# Editing a minibinder against an acyl-CoA thioester hydrolase

We start with a 64-residue minibinder that lays its third strand along an edge strand of its target, an acyl-CoA thioester hydrolase from Alphaproteobacteria.

Target sequence: MTSESEAAGFRQDDWYCLPLRIYYEDTDAGGIVYYANYLRFAERARTEMLRHAGIEQQAFRAQNGLIFAVSSCQIHYRQPARLDDRIIVKTRVEAMTAARIKMQQEIWRDGDRLTDLEVWIVCLREDGRPARVPSMVKASLELFTREGKAD

Starting design: MKYKVEVKAKIDKDKILTLKIKITGENGLSFDYTGYLPMDPDFDAEKFIKQIVDYHIERFKKIQ

Modelled complex:
Amino acid sequence: MTSESEAAGFRQDDWYCLPLRIYYEDTDAGGIVYYANYLRFAERARTEMLRHAGIEQQAFRAQNGLIFAVSSCQIHYRQPARLDDRIIVKTRVEAMTAARIKMQQEIWRDGDRLTDLEVWIVCLREDGRPARVPSMVKASLELFTREGKAD
Amino acid sequence: MKYKVEVKAKIDKDKILTLKIKITGENGLSFDYTGYLPMDPDFDAEKFIKQIVDYHIERFKKIQ
């Protein structure tokens, strides 16, 4: 039996980096990425960062009765991504509170930063009520936390 | 399964469009979006707003 891991991102300093290719389905008739698709790329990168940190969201939900949801997003569109571009979605944790996680994300094409995002993630019970972020989740995300080592 | 959508738009002196979208479900879940875009004469604001709203409504359905 052969087991293959799906290609995923990599760590660079405090950032989780996910390479993606832009395909026709991502773009309009002019070959420019639809603005909403940047949110989809950012979501995929956050999911893969959690997986890299040992958090499988479906299993996490089943075991803890908790989910993560986006409560807010701030995004700056600087330059468009285009058909056939290879982009890297970088994700870093900027801050964690009792019930929320603030993430910074950047989308790059080579040396050009195309997009910046600030995303607030909330921890919720399955019924939608707020919940505390488990301490083990916070510990797992330290690998990608801006504060770095040693306070 | 009803949603309230509020939209505010502003263009500053540097020709940057700021678009704010707030989506609130009757179940109390909400999402705040703020986008900063350079002005584009071909920008279709209605289409853009629809894309953002549809994306987040799909996400809200998975929580309910």

Binder residues 32, 34 and 36 form backbone hydrogen bonds with target S71, C73, I75 and Y77. Alongside, the binder's helix rests against target Y35, A36 and L39, and makes salt bridges to R40 and E43. Every structure and binding effect here is a computational prediction, with no experimental measurement behind it.

## 1. Q51E

The Q51E variant is predicted to bind about as well as the start. This helix position trades target Y34 for A36, while binder E58 loses its salt bridge to target R40. We keep the starting design.

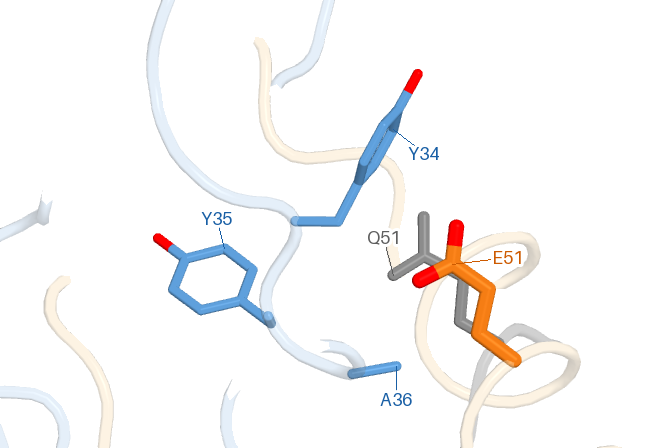
Q51E beside target Y34, Y35 and A36, with the old side chain gray, the new one orange and target residues blue. Only one of the repeated predictions is pictured each time, with dashes for its possible hydrogen bonds; the text follows the consensus of the predictions, so the two can differ.

## 2. D32S, T34I and Y55N

Next to the start, this variant is modelled to bind equally well. Both strand positions keep their backbone hydrogen bonds, which need no particular side chain. Binder N55 gives up the tyrosine's contacts with target L39, R40 and E43, surprisingly without a net cost.

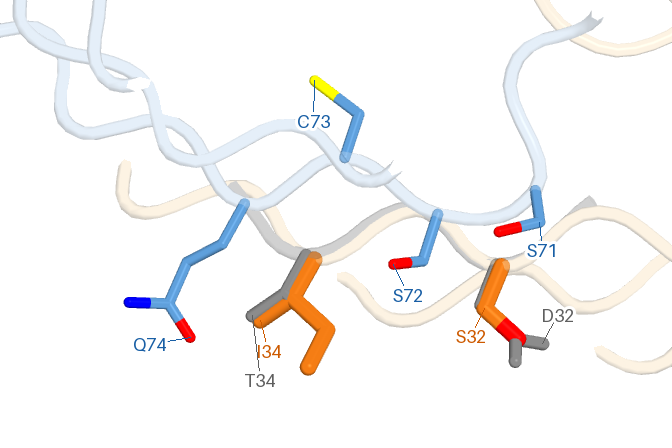
T34I and D32S along target S71, S72, C73 and Q74.

## 3. F48Y, Y55L and H56F

Predicted affinity stays about the same. Binder Y48 hydrogen-bonds to target Y77, but binder Y33 stops doing so. Leucine at 55 still meets target L39 and R40, without the bond to E43, and binder F56 finds no lasting contact.

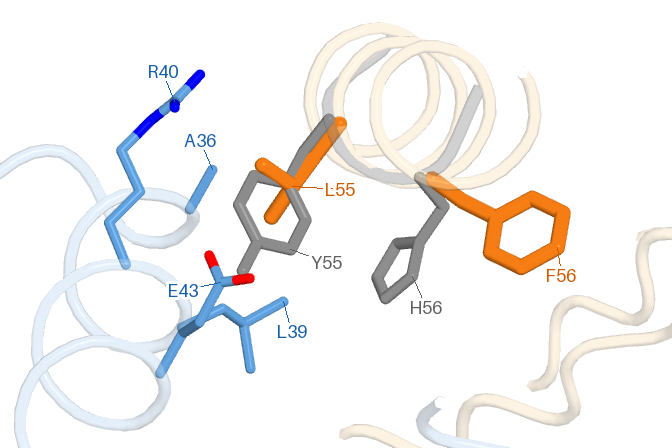
Y55L and H56F near target A36, L39, R40 and E43.

## 4. G35S

For G35S, the computed verdict is improved binding. The glycine only grazed target I75; serine sits against target Y77, and binder I52 now reaches target Y35. Serine also suits a strand better than flexible glycine, which may help. This becomes the best design so far.

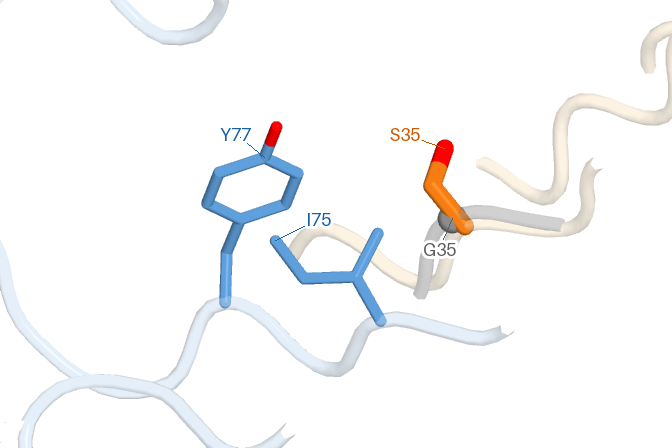
G35S beside target I75 and Y77.

## 5. T34Y, S35W and Q51S

This variant is expected to be far less able to bind than the G35S design. Tryptophan reaches target Y35, L39 and I75, but serine at 51 loses the hydrogen bonds that glutamine, in the G35S design, makes to the backbone of target Y35 and A36. Crowding or those missing bonds could be responsible.

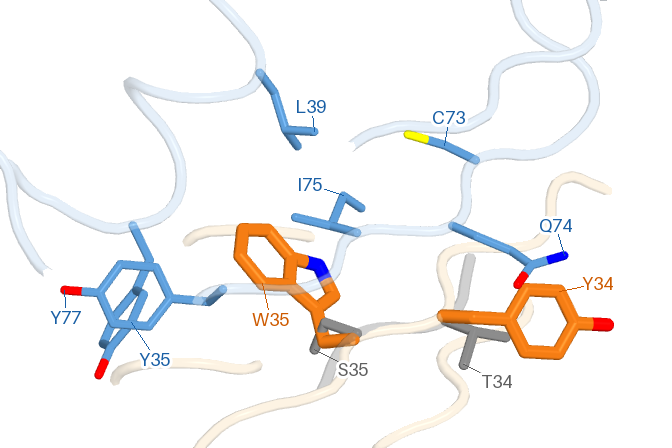
T34Y and S35W among target Y35, L39, C73, Q74, I75 and Y77.

## 6. I63V

Against the best design so far, I63V is predicted to bind equally well. Both side chains touch target A69, so the extra carbon seems dispensable.

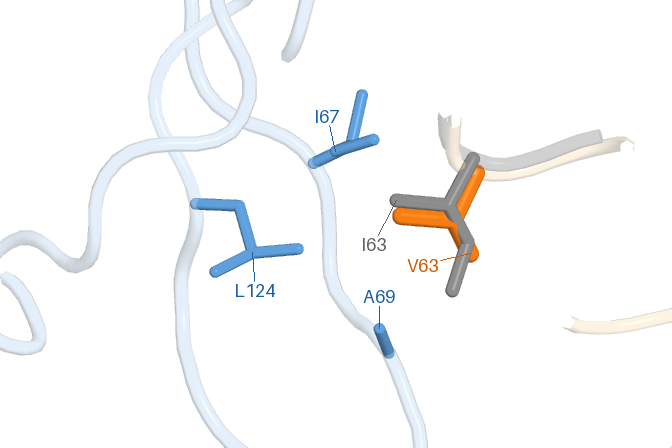
I63V near target I67, A69 and L124.

## 7. T34Q

Computed affinity for T34Q holds steady. The backbone bonds to target C73 and I75 persist, suggesting that the main chain does the work here.

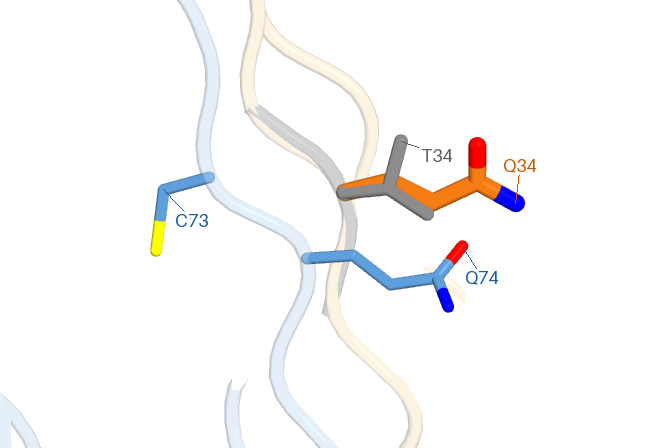
T34Q opposite target C73 and Q74.

## 8. P38F

With P38F, the prediction is essentially unchanged binding. Proline brushes target Y77 and R78, and the larger ring merely brushes Y77, adding no real packing.

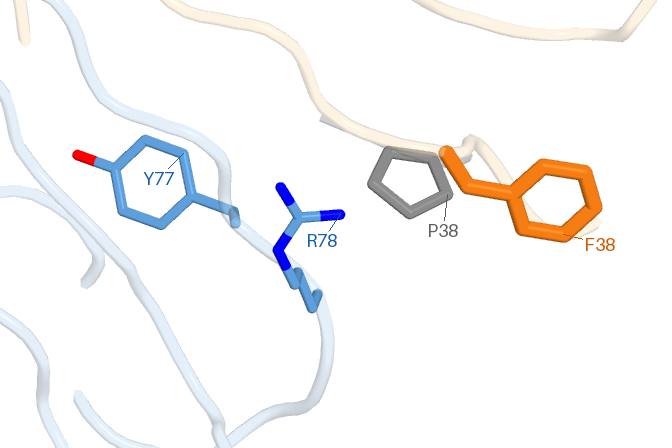
P38F near target Y77 and R78.

## 9. T34F, I52F and Y55I

These edits are predicted to leave the binder much less able to bind. Binder F52 exchanges target Y35 for L39, and I55 loses L39. The unedited binder Q51 also loses its bonds to the target backbone, perhaps because the reshaped helix face sits differently.

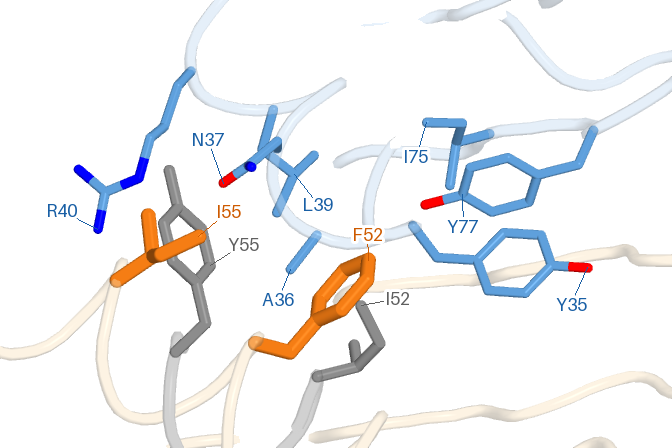
Y55I and I52F among target Y35, A36, N37, L39, R40, I75 and Y77.

## 10. Q51V

Next to the best design so far, Q51V binds worse in the model. Valine still touches target A36, but loses Y34 and has no polar group to bond with the backbone of Y35 and A36. This lone edit suggests that position 51 needs reach and a polar tip.

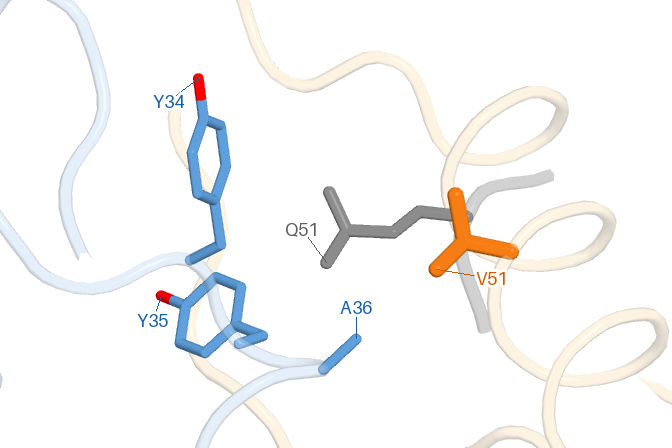
Q51V beside target Y34, Y35 and A36.

## 11. H56L

Predicted affinity for H56L stays level. Either side chain only skims target L39, so added hydrophobicity apparently has little to work with.

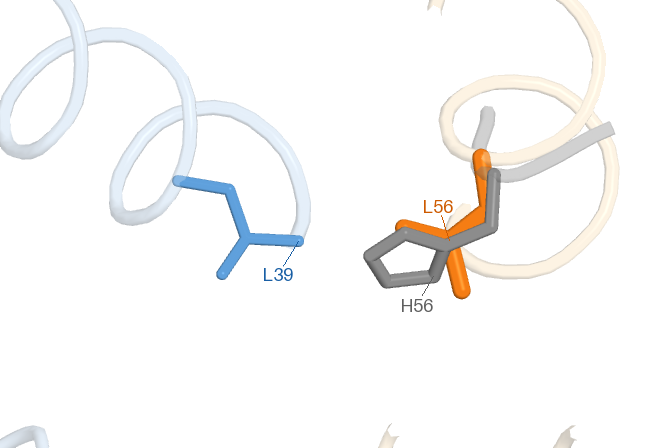
H56L near target L39.

## 12. Y55R

For Y55R, the computed call is weaker binding. Arginine gains a salt bridge to target E43, but loses A36 and L39 and brings positive charge close to target R40. Binder Q51 loses its bonds to the target backbone too. Repulsion and that disturbance plausibly outweigh the new bridge.

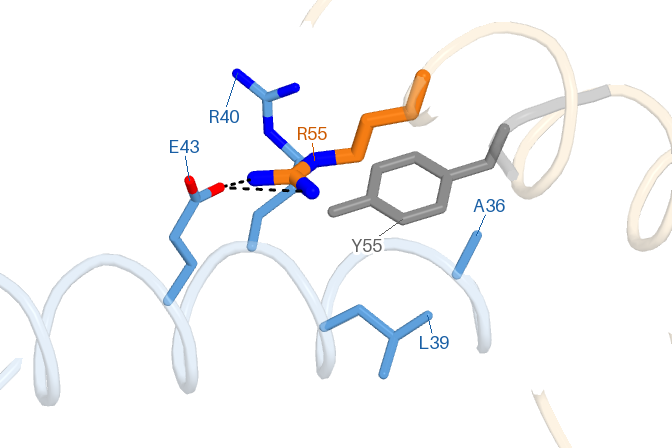
Y55R among target A36, L39, R40 and E43.

## 13. Y36F, F43I and Q51E

This variant is expected to be better able to bind. Binder F36 keeps the tyrosine's strand pairing and its contacts with target Q74 and H76, while I43 eases away from target Y35. Binder E51 retains the bonds to the target backbone and adds contact with Y35.

Carboxylates accept hydrogen bonds well, but Q51E alone made no difference in the starting design, so we cannot single it out. All three edits join G35S in the best design so far.

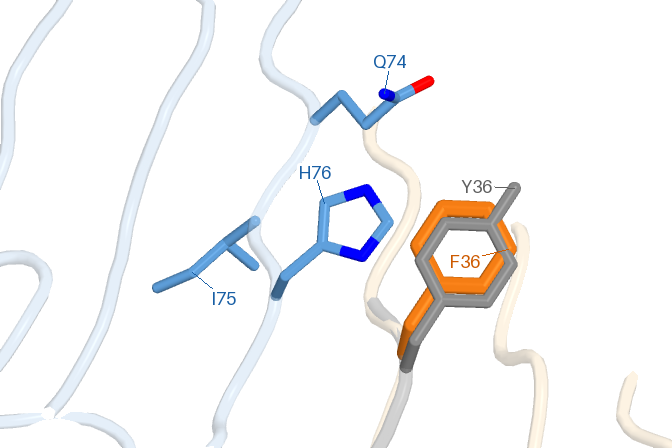
Y36F against target Q74, I75 and H76.

## 14. N27T, S35G and F48L

Compared with that new design, this variant is modelled to bind far worse. Binder T27 loses a faint touch on target D127 and G128, and glycine returns at 35. Leucine at 48 keeps target Y35 but loses Y77, while binder E51 lets go of target Y35. The damage may be shared.

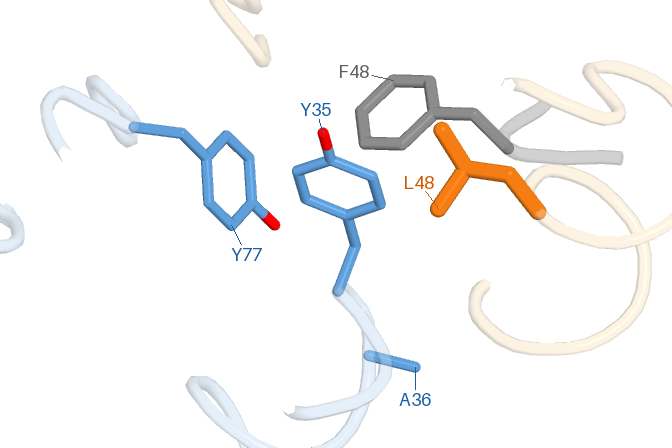
F48L near target Y35, A36 and Y77.

## 15. I43F, E51S and H56Y

Predicted affinity drops sharply. Binder F43 and Y56 settle against target Y35 and L39 respectively, yet S51 keeps only target Y34. Serine is probably too short to reach the target backbone, which fits the idea that those hydrogen bonds matter.

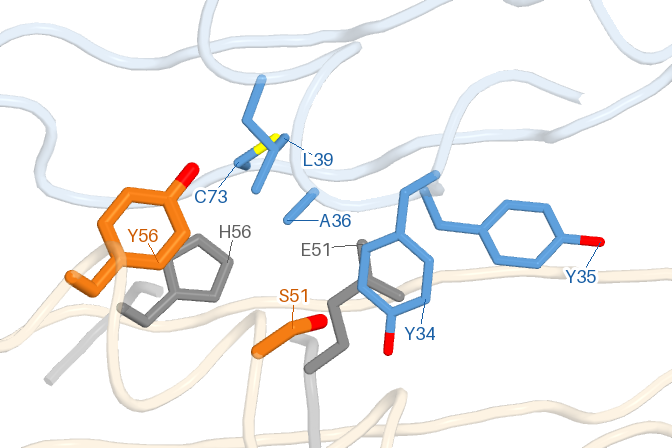
E51S and H56Y near target Y34, Y35, A36, L39 and C73.

## 16. F31W, S35L and F36K

Here the prediction is greatly weakened binding. Binder W31 spreads onto target A69, V122 and L124, while binder L29 loses L124. Leucine at 35 presses on target I75 and Y77, and lysine at 36 loses target Q74. Strand pairing at 36 survives, and the contacts offer no clear culprit.

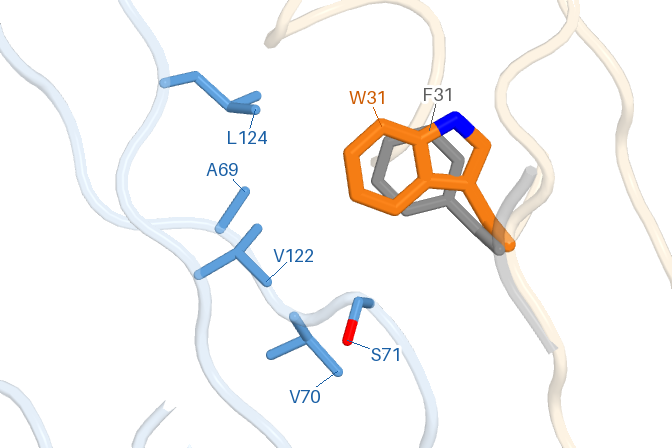
F31W among target A69, V70, S71, V122 and L124.

## 17. S35W, P38M and F48R

These edits are expected to leave the binder far less able to bind. Binder M38 gains a backbone bond to target Y77, and R48 forms a salt bridge with target D28 but leaves Y77. Tryptophan again lodges against target Y35, L39 and I75, possibly displacing binder I52, which loses target A36.

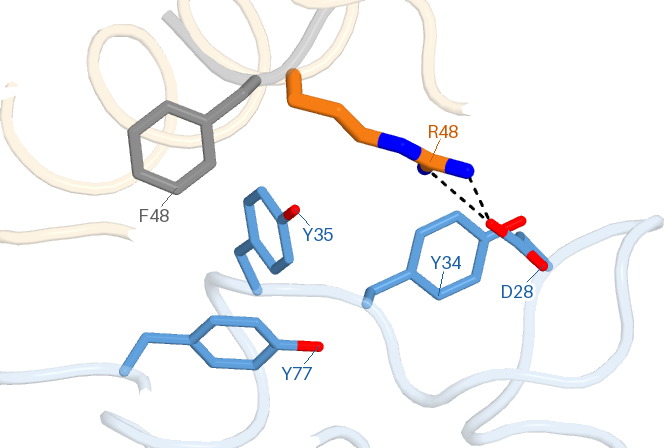
F48R near target D28, Y34, Y35 and Y77.

## 18. F31L, F48Y and Y55I

Next to the best design so far, this variant is computed to bind worse. Binder L31 loses target V70, while Y48 and I55 keep their predecessors' partners. Smaller side chains at 31 and 55 may fit less snugly, though the contacts explain little.

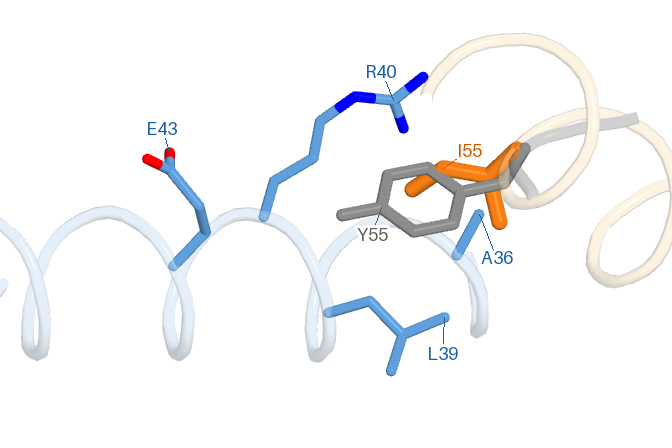
Y55I beside target A36, L39, R40 and E43.

## 19. L37T, K47A and I52Y

Predicted affinity falls steeply. Binder T37 still meets target Y35 and Y77, but A47 cannot keep the lysine's salt bridge to target D28. Tyrosine at 52 abandons target Y35 and A36 for L39 and I75, hinting that a ring fits poorly here.

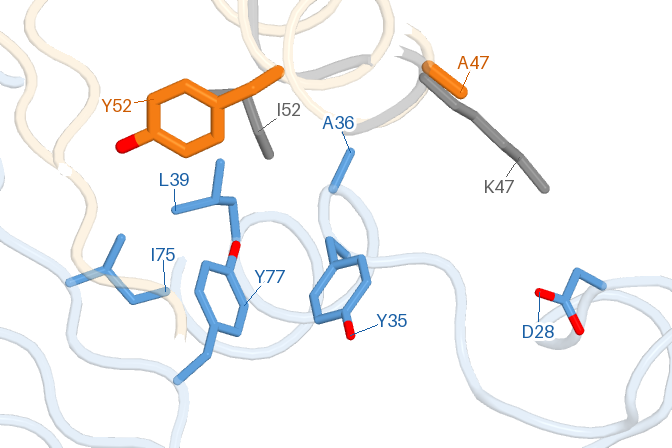
I52Y and K47A among target D28, Y35, A36, L39, I75 and Y77.

## What this target wants

The best design overall carries G35S, Y36F, F43I and Q51E. It is predicted to bind far better than the start, with a confidently modelled interface.

Final design: MKYKVEVKAKIDKDKILTLKIKITGENGLSFDYTSFLPMDPDIDAEKFIKEIVDYHIERFKKIQ

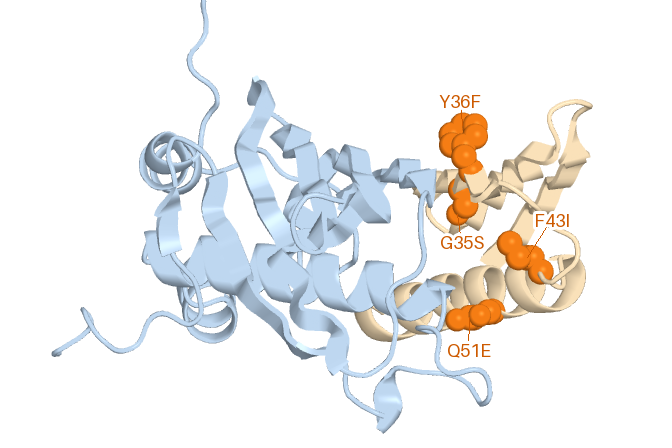
The final complex, with the target pale blue, the binder pale orange and side chains that differ from the start as orange spheres.

The predictions favor a strand that pairs through binder positions 32, 34 and 36 with target S71 to Y77, with some side-chain freedom at 32 and 34. They favor small serine at binder 35, phenylalanine at 31 and 36, and hydrophobic L37, F48 and I52 around target Y35.

At binder 51, they favor glutamate or glutamine, long enough to hydrogen-bond to the backbone of target Y35 and A36. At 55, they favor an uncharged side chain, with tyrosine retained against target A36, L39 and R40. Around these, binder K47, E58 and R59 complement target D28, R40 and E43.

The predictions argue against valine at binder 51 and arginine at 55. Serine at 51, bulk at 35 and rings at 52 also look unfavorable, though each appears only alongside other edits. Extra contacts seem to be worth little when they disturb the fit around target Y35 and A36.